# Side-chain changes in a minibinder against D-aminoacyl-tRNA deacylase

The target was D-aminoacyl-tRNA deacylase from a Marinimicrobia bacterium.

Target sequence: MILILQRCSEANVSVSNSIIGSINKGLVVFIGVEKDDNEKTVNQLVKKIINLRIFNDDNDRMNKSIIDIKGSVLAISQFTLCGDLRKGRRPSFIKSAGPKLAKFLYECFIDGLINQGVPVESGQFGAQMSIFLINEGPATFYLNSSEL

Starting binder sequence: SRFEELEALAADLLKERQSLKEFIEKKYKIPVTINAFVNYGGKIMLYQFDNTKGHLTLAQMKEAMREFAELAAKQ

The predicted pose of the binder on its target:
């Protein structure tokens, strides 16, 4: 499972010009589900996210977690994060999960964060979406569950 | 082929992204980064502002997108 985390002061997601999810301070999280992912994979990434000290304290040092700042997550499913570019000039998506597994583990990820006390707003799985984001920092982080 | 379909969709997204970026930056004088992705149901457009360089409000962003769409429809 591959995550891109973007630190924000504000973000929202829209479908058909209607806002369906909105957060203030926190993280926009783009989620790519891979074929071999399972609920244990999700659990590992949830625990990692809630413990990451990537938010600034009063001295502009990254010493606070998302829980410490009472931040929220905007969760967006994104299968192209699983693209393999190692061979040729075209992407390969052979490692990407099918939509059933991808939707299930995306929902597990959302529930996992909520159960840890992190408010979560979400996009709509498989929809065309517009995402508005005010980067704080900016700060962007890459997580791969296979590297944990 | 599936790759050719994704490549054509990506080209359309890149053109739309560039035109909208130029429109916003010309009108508001604020840098914006626009990323385009494809997913299971189509395209995702991500509109990003660096909080140290200024940003639109959500209301301003919605107005900008509406105005841009109206201009594109006249062409």

Every structure and every effect on binding described here was predicted by computation rather than measured.

## 1. Round one: F3M/L46A/F49Y

F3M/L46A/F49Y was predicted to make binding weaker, and the starting design remained the running best. The variant could not be placed reliably on the target. Originally, the binder's helical F3 lay against target P91. On the binder's second strand, L46 rested on target F30, I131 and L133, while F49 covered target F132 and formed backbone hydrogen bonds with L133 and N135. Alanine may have left a cavity at position 46, although no single change could be blamed.

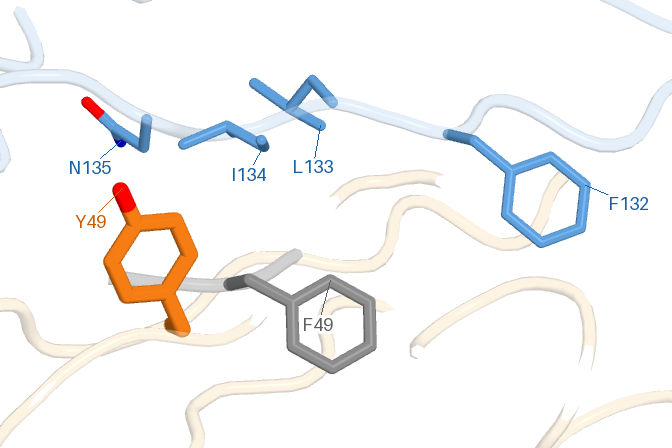
F49Y beside target F132, L133, I134 and N135, with the old side chain in gray, the new one in orange and target residues in blue. Here and below, any dashes link polar atoms that lie close in one sampled model; the text goes by what most predictions agree on, which may be fewer bonds.

## 2. Round two: P31K/N39Q/K43V

One would expect P31K/N39Q/K43V to bind far more tightly than the running best, which it replaced. On the binder's first strand, the longer Q39 kept the contact with target F79, reached G126 and hydrogen-bonded to the backbone of A127. Binder position 43 kept its backbone pairing with target M129, and position 31 made no lasting contact either way. Elsewhere, binder D50 gained a hydrogen bond to target N135 as N51 lost one. Removing proline and adding valine may both have steadied the binder's strands, but the contributions were not separated.

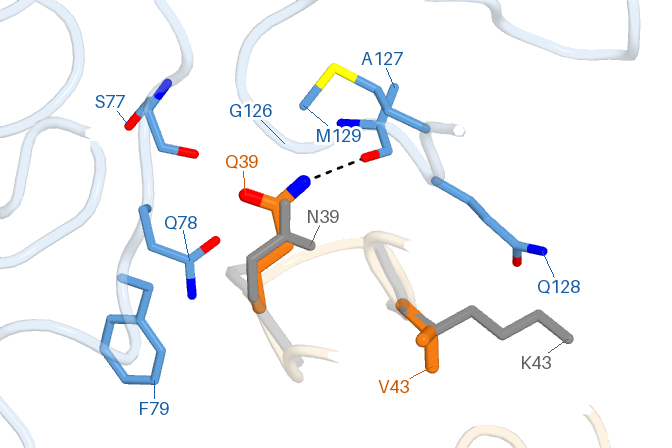
N39Q and K43V with target F79, G126, A127 and M129.

## 3. Round three: F3R/L9K/S19E

The F3R/L9K/S19E variant probably bound much less strongly, according to the prediction, and was discarded. All three changes put charges into the binder's first helix, where F3 had rested against target F93, L9 had grazed target Q128 and S19 had stayed clear. No dependable complex emerged, and these sparse contacts did not explain the loss.

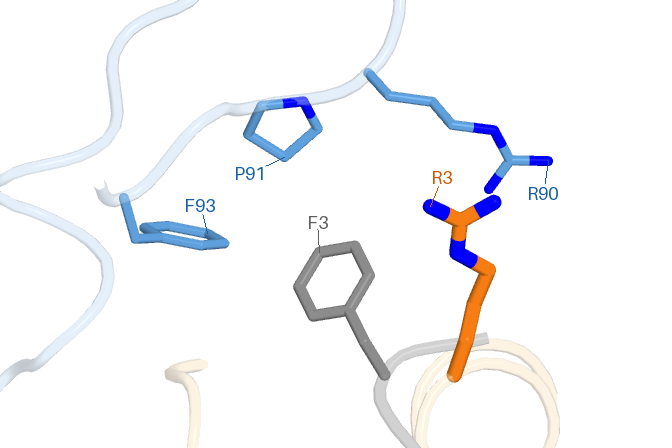
F3R laid onto the earlier design's pose, near target R90, P91 and F93.

## 4. Round four: E7R/Y47D/K62R

As far as predicted binding went, E7R/Y47D/K62R was highly detrimental and was not kept. Its position on the target was uncertain. Binder E7 and K62, one in each helix, had formed salt bridges with target R90 and E10 respectively, and E7R reversed one of those charges. Binder Y47 had paired with the backbone of target I131 and L133 and leaned on F132. Aspartate favors strands poorly and offers no ring, so it may have undermined both roles.

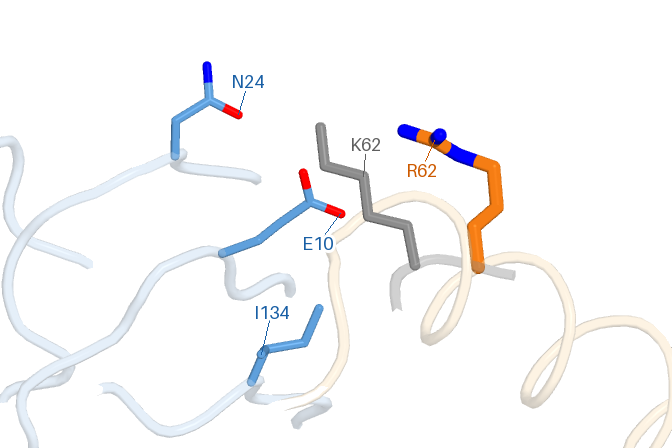
K62R laid onto the earlier design's pose, near target E10, N24 and I134.

## 5. Round five: Q48E/D50S/T52D

Q48E/D50S/T52D made predicted binding essentially no different, so the running best stood. On the binder's second strand, E48 still lay against target L133 but hydrogen-bonded to Q6 instead of N135. Binder S50 preserved the hydrogen bond to target N135, and loop position 52 remained out of contact. This polar patch apparently accepted alternative hydrogen-bonding groups.

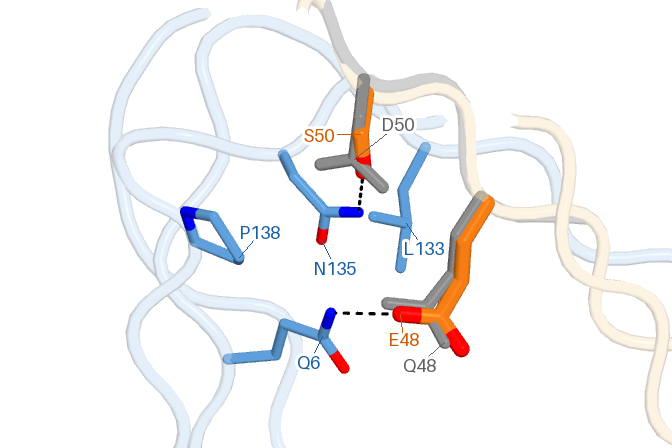
Q48E and D50S with target Q6, L133, N135 and P138.

## 6. Round six: V38A/Y47S/F49L

One would expect V38A/Y47S/F49L to bind far more weakly than the running best, and it was dropped. No convincing arrangement was found. Binder V38 had only brushed target F79 and T80, but Y47 and F49 had both lain against target F132, with F49 also covering I134. Losing both rings plausibly stripped away nonpolar surface that supported the paired strands.

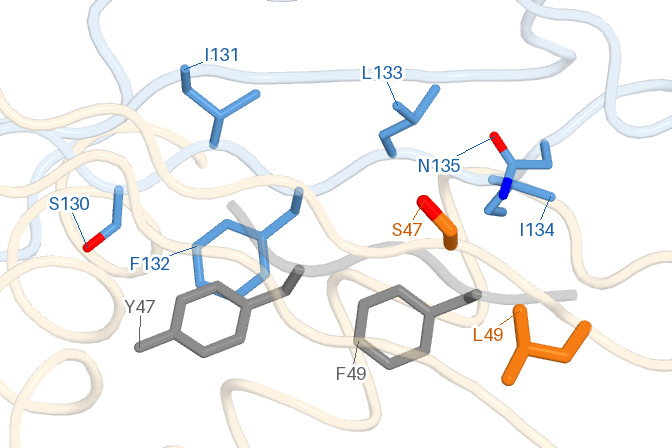
Y47S and F49L laid onto the earlier design's pose, along target S130 to N135.

## 7. Round seven: F3M/Q39N/F49H

The F3M/Q39N/F49H variant was predicted to bind much less strongly and was set aside. Its placement was unreliable. Binder F3 lost the ring that had met target F93, and position 39 returned to the shorter amide, which had not bonded to target A127 in the starting design. At binder position 49, the smaller, more polar histidine may have suited target F132 and I134 poorly.

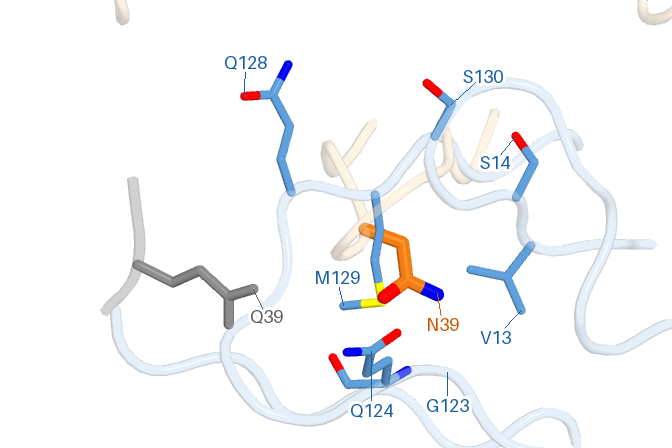
Q39N laid onto the earlier design's pose, with target residues including Q128, M129 and S130.

## 8. Round eight: E4Q/K62Y/A69F

For modelled binding, E4Q/K62Y/A69F was detrimental, leaving the running best unchanged. In the binder's second helix, F69 extended the contact with target F132 to S14, N17 and I19. However, binder Y62 touched target E10 without lysine's salt bridge, and binder M65 lost contact with E10. Binder Q4 also gave up a faint contact with target R90. The added bulk may have failed to repay the lost charge pair.

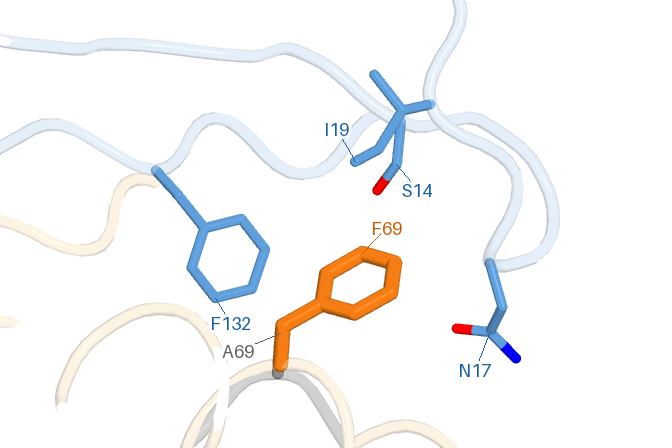
A69F with target S14, N17, I19 and F132.

## 9. Round nine: L9A/F49H/L58Q

L9A/F49H/L58Q was computed to make binding much weaker and was not retained. The complex was poorly defined. Binder L9 had been marginal beside target Q128, whereas binder F49 and L58, in the second helix, had both touched target I134. Making both more polar may have spoiled the cover over that hydrophobic residue.

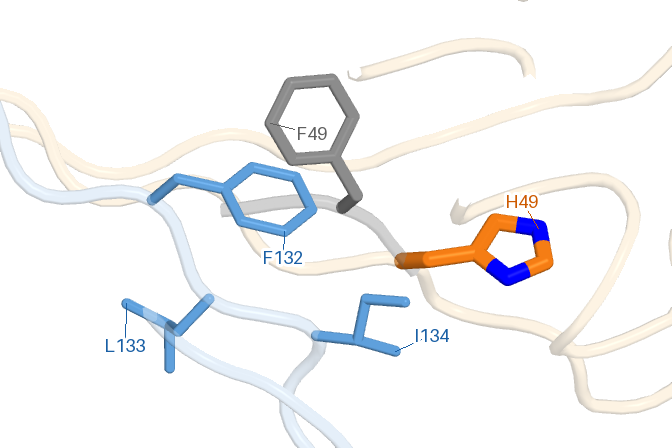
F49H with target F132, L133 and I134.

## 10. Round ten: V38L/G42E/A73S

One would expect V38L/G42E/A73S to bind more weakly than the running best, which stayed in place. Binder L38 remained peripheral, and S73 kept alanine's contact with target N17. At the start of the binder's second strand, E42 pressed against target A127 and Q128, where glycine had hardly touched. Binder Q39 moved its hydrogen bond from the backbone of target A127 to that of S77. A side chain at position 42 may have disturbed the fit against this target loop.

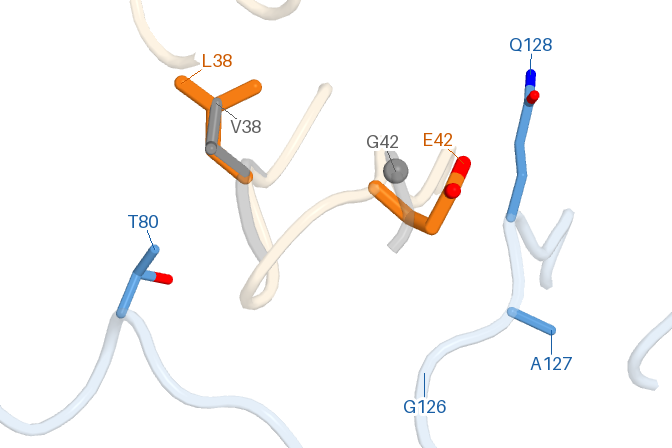
G42E and V38L with target T80, G126, A127 and Q128.

## 11. Round eleven: L9Y/F37L/K62P

The L9Y/F37L/K62P variant probably bound far less strongly, as modelled, and was rejected. Binder Y9 gained a hydrogen bond to target Q128, and L37, on the first strand, added target F30 to its contact with Q78. Binder P62 touched target E10 and I134 but could form no salt bridge. Proline also lacks the backbone hydrogen that a helix needs, so distortion there may have outweighed the gains.

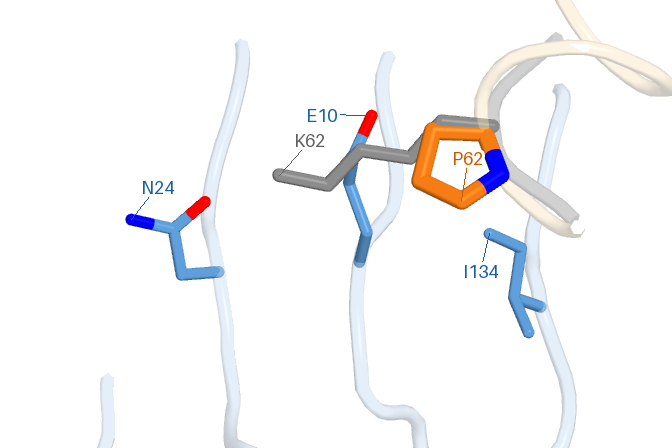
K62P with target E10, N24 and I134.

## 12. Round twelve: F3M/E7W/G42S

As far as predicted binding went, F3M/E7W/G42S was strongly detrimental and was abandoned. Binder M3 shifted from target F93 to F79, while W7 met F93 and gave up the salt bridge with target R90. Binder S42 hydrogen-bonded to the backbone of target G126, A127 and Q128. Meanwhile, binder Q39, V43 and Q48 lost their hydrogen bonds to target A127, M129 and N135 respectively. As in round ten, replacing glycine may have unsettled neighboring interactions.

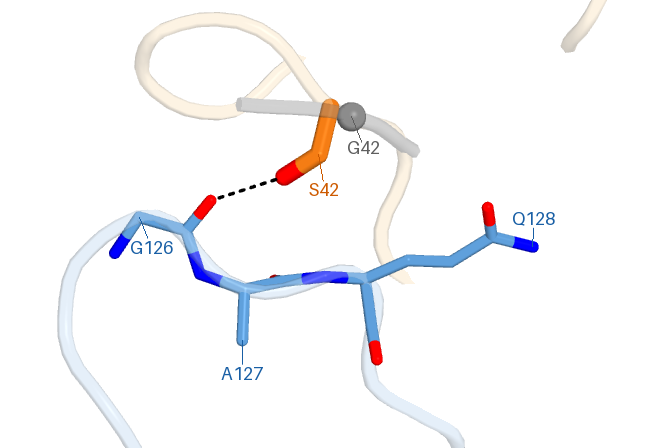
G42S with target G126, A127 and Q128.

## 13. Round thirteen: F37T/Q39I/F49Y

F37T/Q39I/F49Y made predicted binding far weaker, and the running best was retained. Binder T37 hydrogen-bonded to target Q78, and Y49 preserved phenylalanine's contacts. Binder I39 still lay against target F79 and G126, but its nonpolar side chain could not bond to A127. Binder Q48 also lost its hydrogen bond to target N135. These losses may have mattered, though the contacts hardly explained so large a decline.

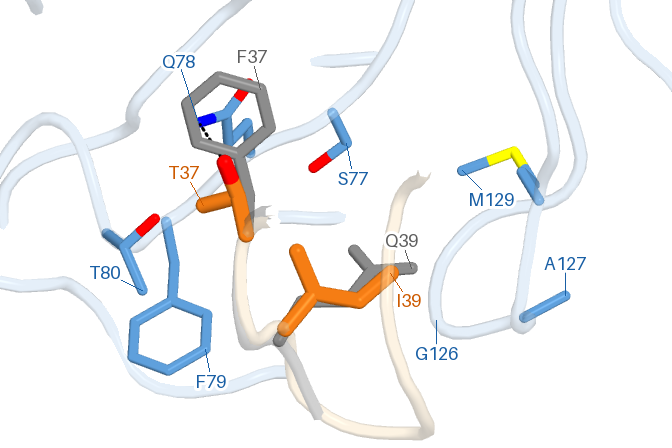
Q39I and F37T with target Q78, F79, T80, G126 and A127.

## 14. Round fourteen: E7D/L46N/L58R

One would expect E7D/L46N/L58R to bind about as tightly as the running best, which it did not displace. Binder D7 lost the salt bridge to target R90, and R58 left target I134, suggesting that neither contact was essential. Binder N46 kept target F30 and traded I131 and L133 for a hydrogen bond to target Q6. Similar to leucine in size, asparagine may have compensated through this polar partner.

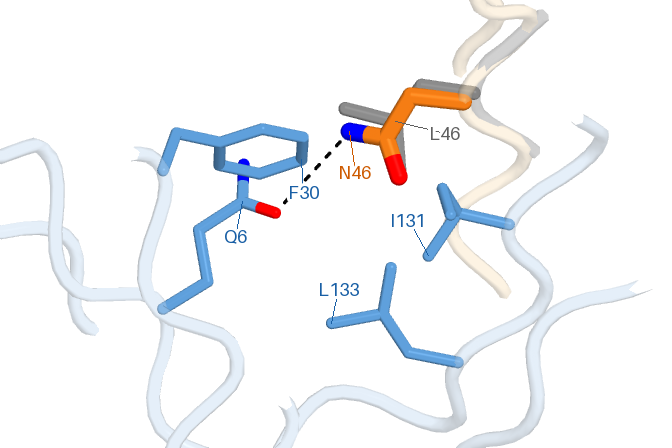
L46N with target Q6, F30, I131 and L133.

## 15. Round fifteen: F3R/L9K/Y40E

The F3R/L9K/Y40E variant was predicted to bind more strongly and became the running best. Binder K9 hydrogen-bonded to target Q128, while R3 left target F93. In the binder's loop, E40 abandoned tyrosine's contacts with target F79, P99 and F125 and its hydrogen bond to the backbone of A97. With so much contact lost, the gain was not readily explained. Round three had shared F3R/L9K, so either S19E had been harmful there or Y40E was helpful here, or both.

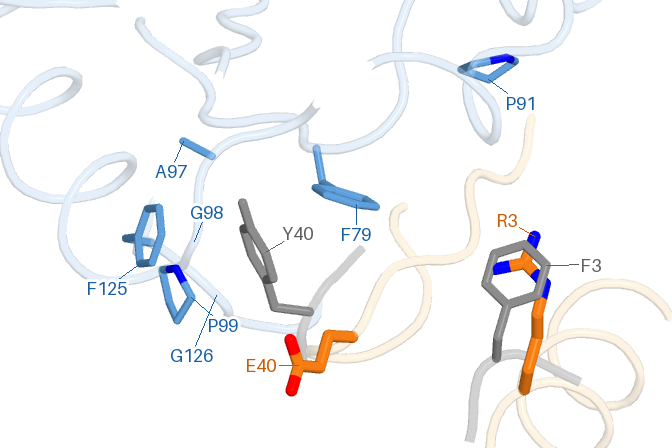
Y40E and F3R with target F79, P91, A97, P99 and F125.

## 16. Round sixteen: M45K/L46F/K62R

In terms of computed binding, M45K/L46F/K62R was severely detrimental and was not adopted. No trustworthy complex was obtained. Binder M45 had paired with the backbone of target M129 and I131, and K62 with the charge of target E10, roles their replacements could in principle fill. Phenylalanine at binder position 46, however, may have been too large for the space among target F30, I131 and L133.

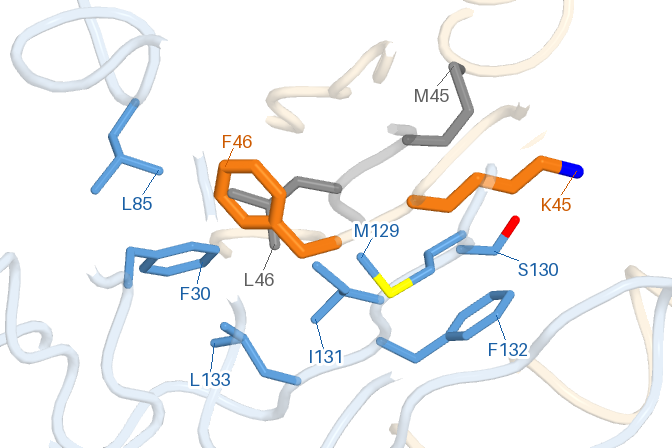
L46F and M45K laid onto the earlier design's pose, near target F30, M129, I131 and L133.

## 17. Round seventeen: K9R/V38Y/Q39L

K9R/V38Y/Q39L was predicted to make binding weaker and was discarded. Binder R9 kept the hydrogen bond to target Q128, and Y38 sat more firmly against target T80. Binder L39 settled on target F79, where Q39 had by now made only light contact. Binder R3, however, came close to target R90, and repulsion between these positive charges may have offset the closer packing.

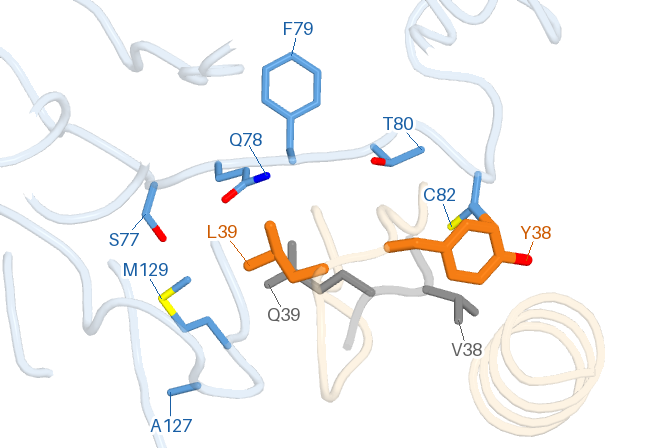
Q39L and V38Y with target S77, Q78, F79, T80 and A127.

## 18. Round eighteen: L46F/F49V/K62Q

One would expect L46F/F49V/K62Q to bind far more weakly than the running best, and it was not kept. The variant found no well-defined position. Binder F46 again risked crowding target F30, I131 and L133, V49 offered less surface to target F132 and I134, and neutral Q62 could not form a salt bridge with target E10. Any of these could have contributed.

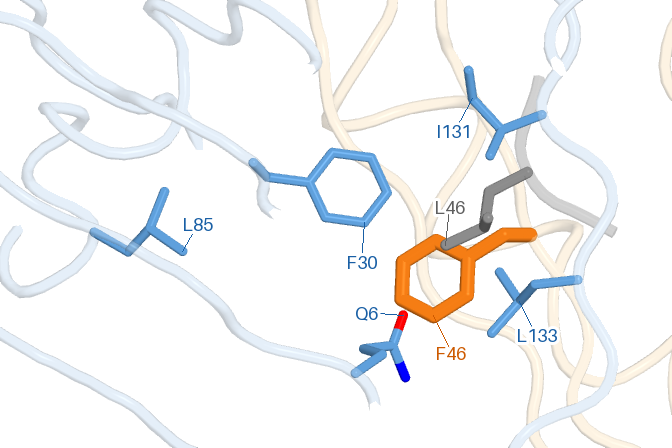
L46F with target Q6, F30, L85, I131 and L133.

## The resulting design and what the predictions favored

The best design came from round fifteen and carried F3R/L9K/P31K/N39Q/Y40E/K43V. Its interface was modelled with confidence, and it was predicted to bind far more strongly than the starting design.

Final binder sequence: SRREELEAKAADLLKERQSLKEFIEKKYKIKVTINAFVQEGGVIMLYQFDNTKGHLTLAQMKEAMREFAELAAKQ

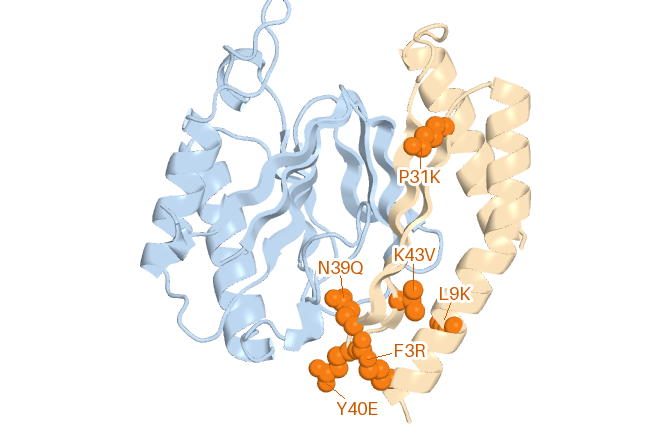
The whole final complex, with the target in pale blue, the binder in pale orange and side chains that differ from the start as orange spheres.

The predictions favored a binder strand whose positions 45, 47 and 49 paired with the target backbone from M129 to N135. They favored tyrosine at 47 and phenylalanine at 49 over target F132 and I134, a medium-sized leucine or asparagine at 46 against target F30, and hydrogen-bonding side chains at 48 and 50 near target Q6 and N135. In the binder's second helix, nonpolar M61, M65, F68 and A69 covered the same target strand, while K62 paired with target E10. Binder F37 lay against target Q78, and the preferred design also had lysine at 9 for target Q128, glutamine at 39 and glycine at 42.

The predictions disfavored variants that replaced binder G42, Y47, F49 or K62, put alanine or phenylalanine at 46, or introduced proline into the second helix. Added contacts alone were no guide to improvement. Because changes always came in groups, these preferences remained inferences about the individual positions.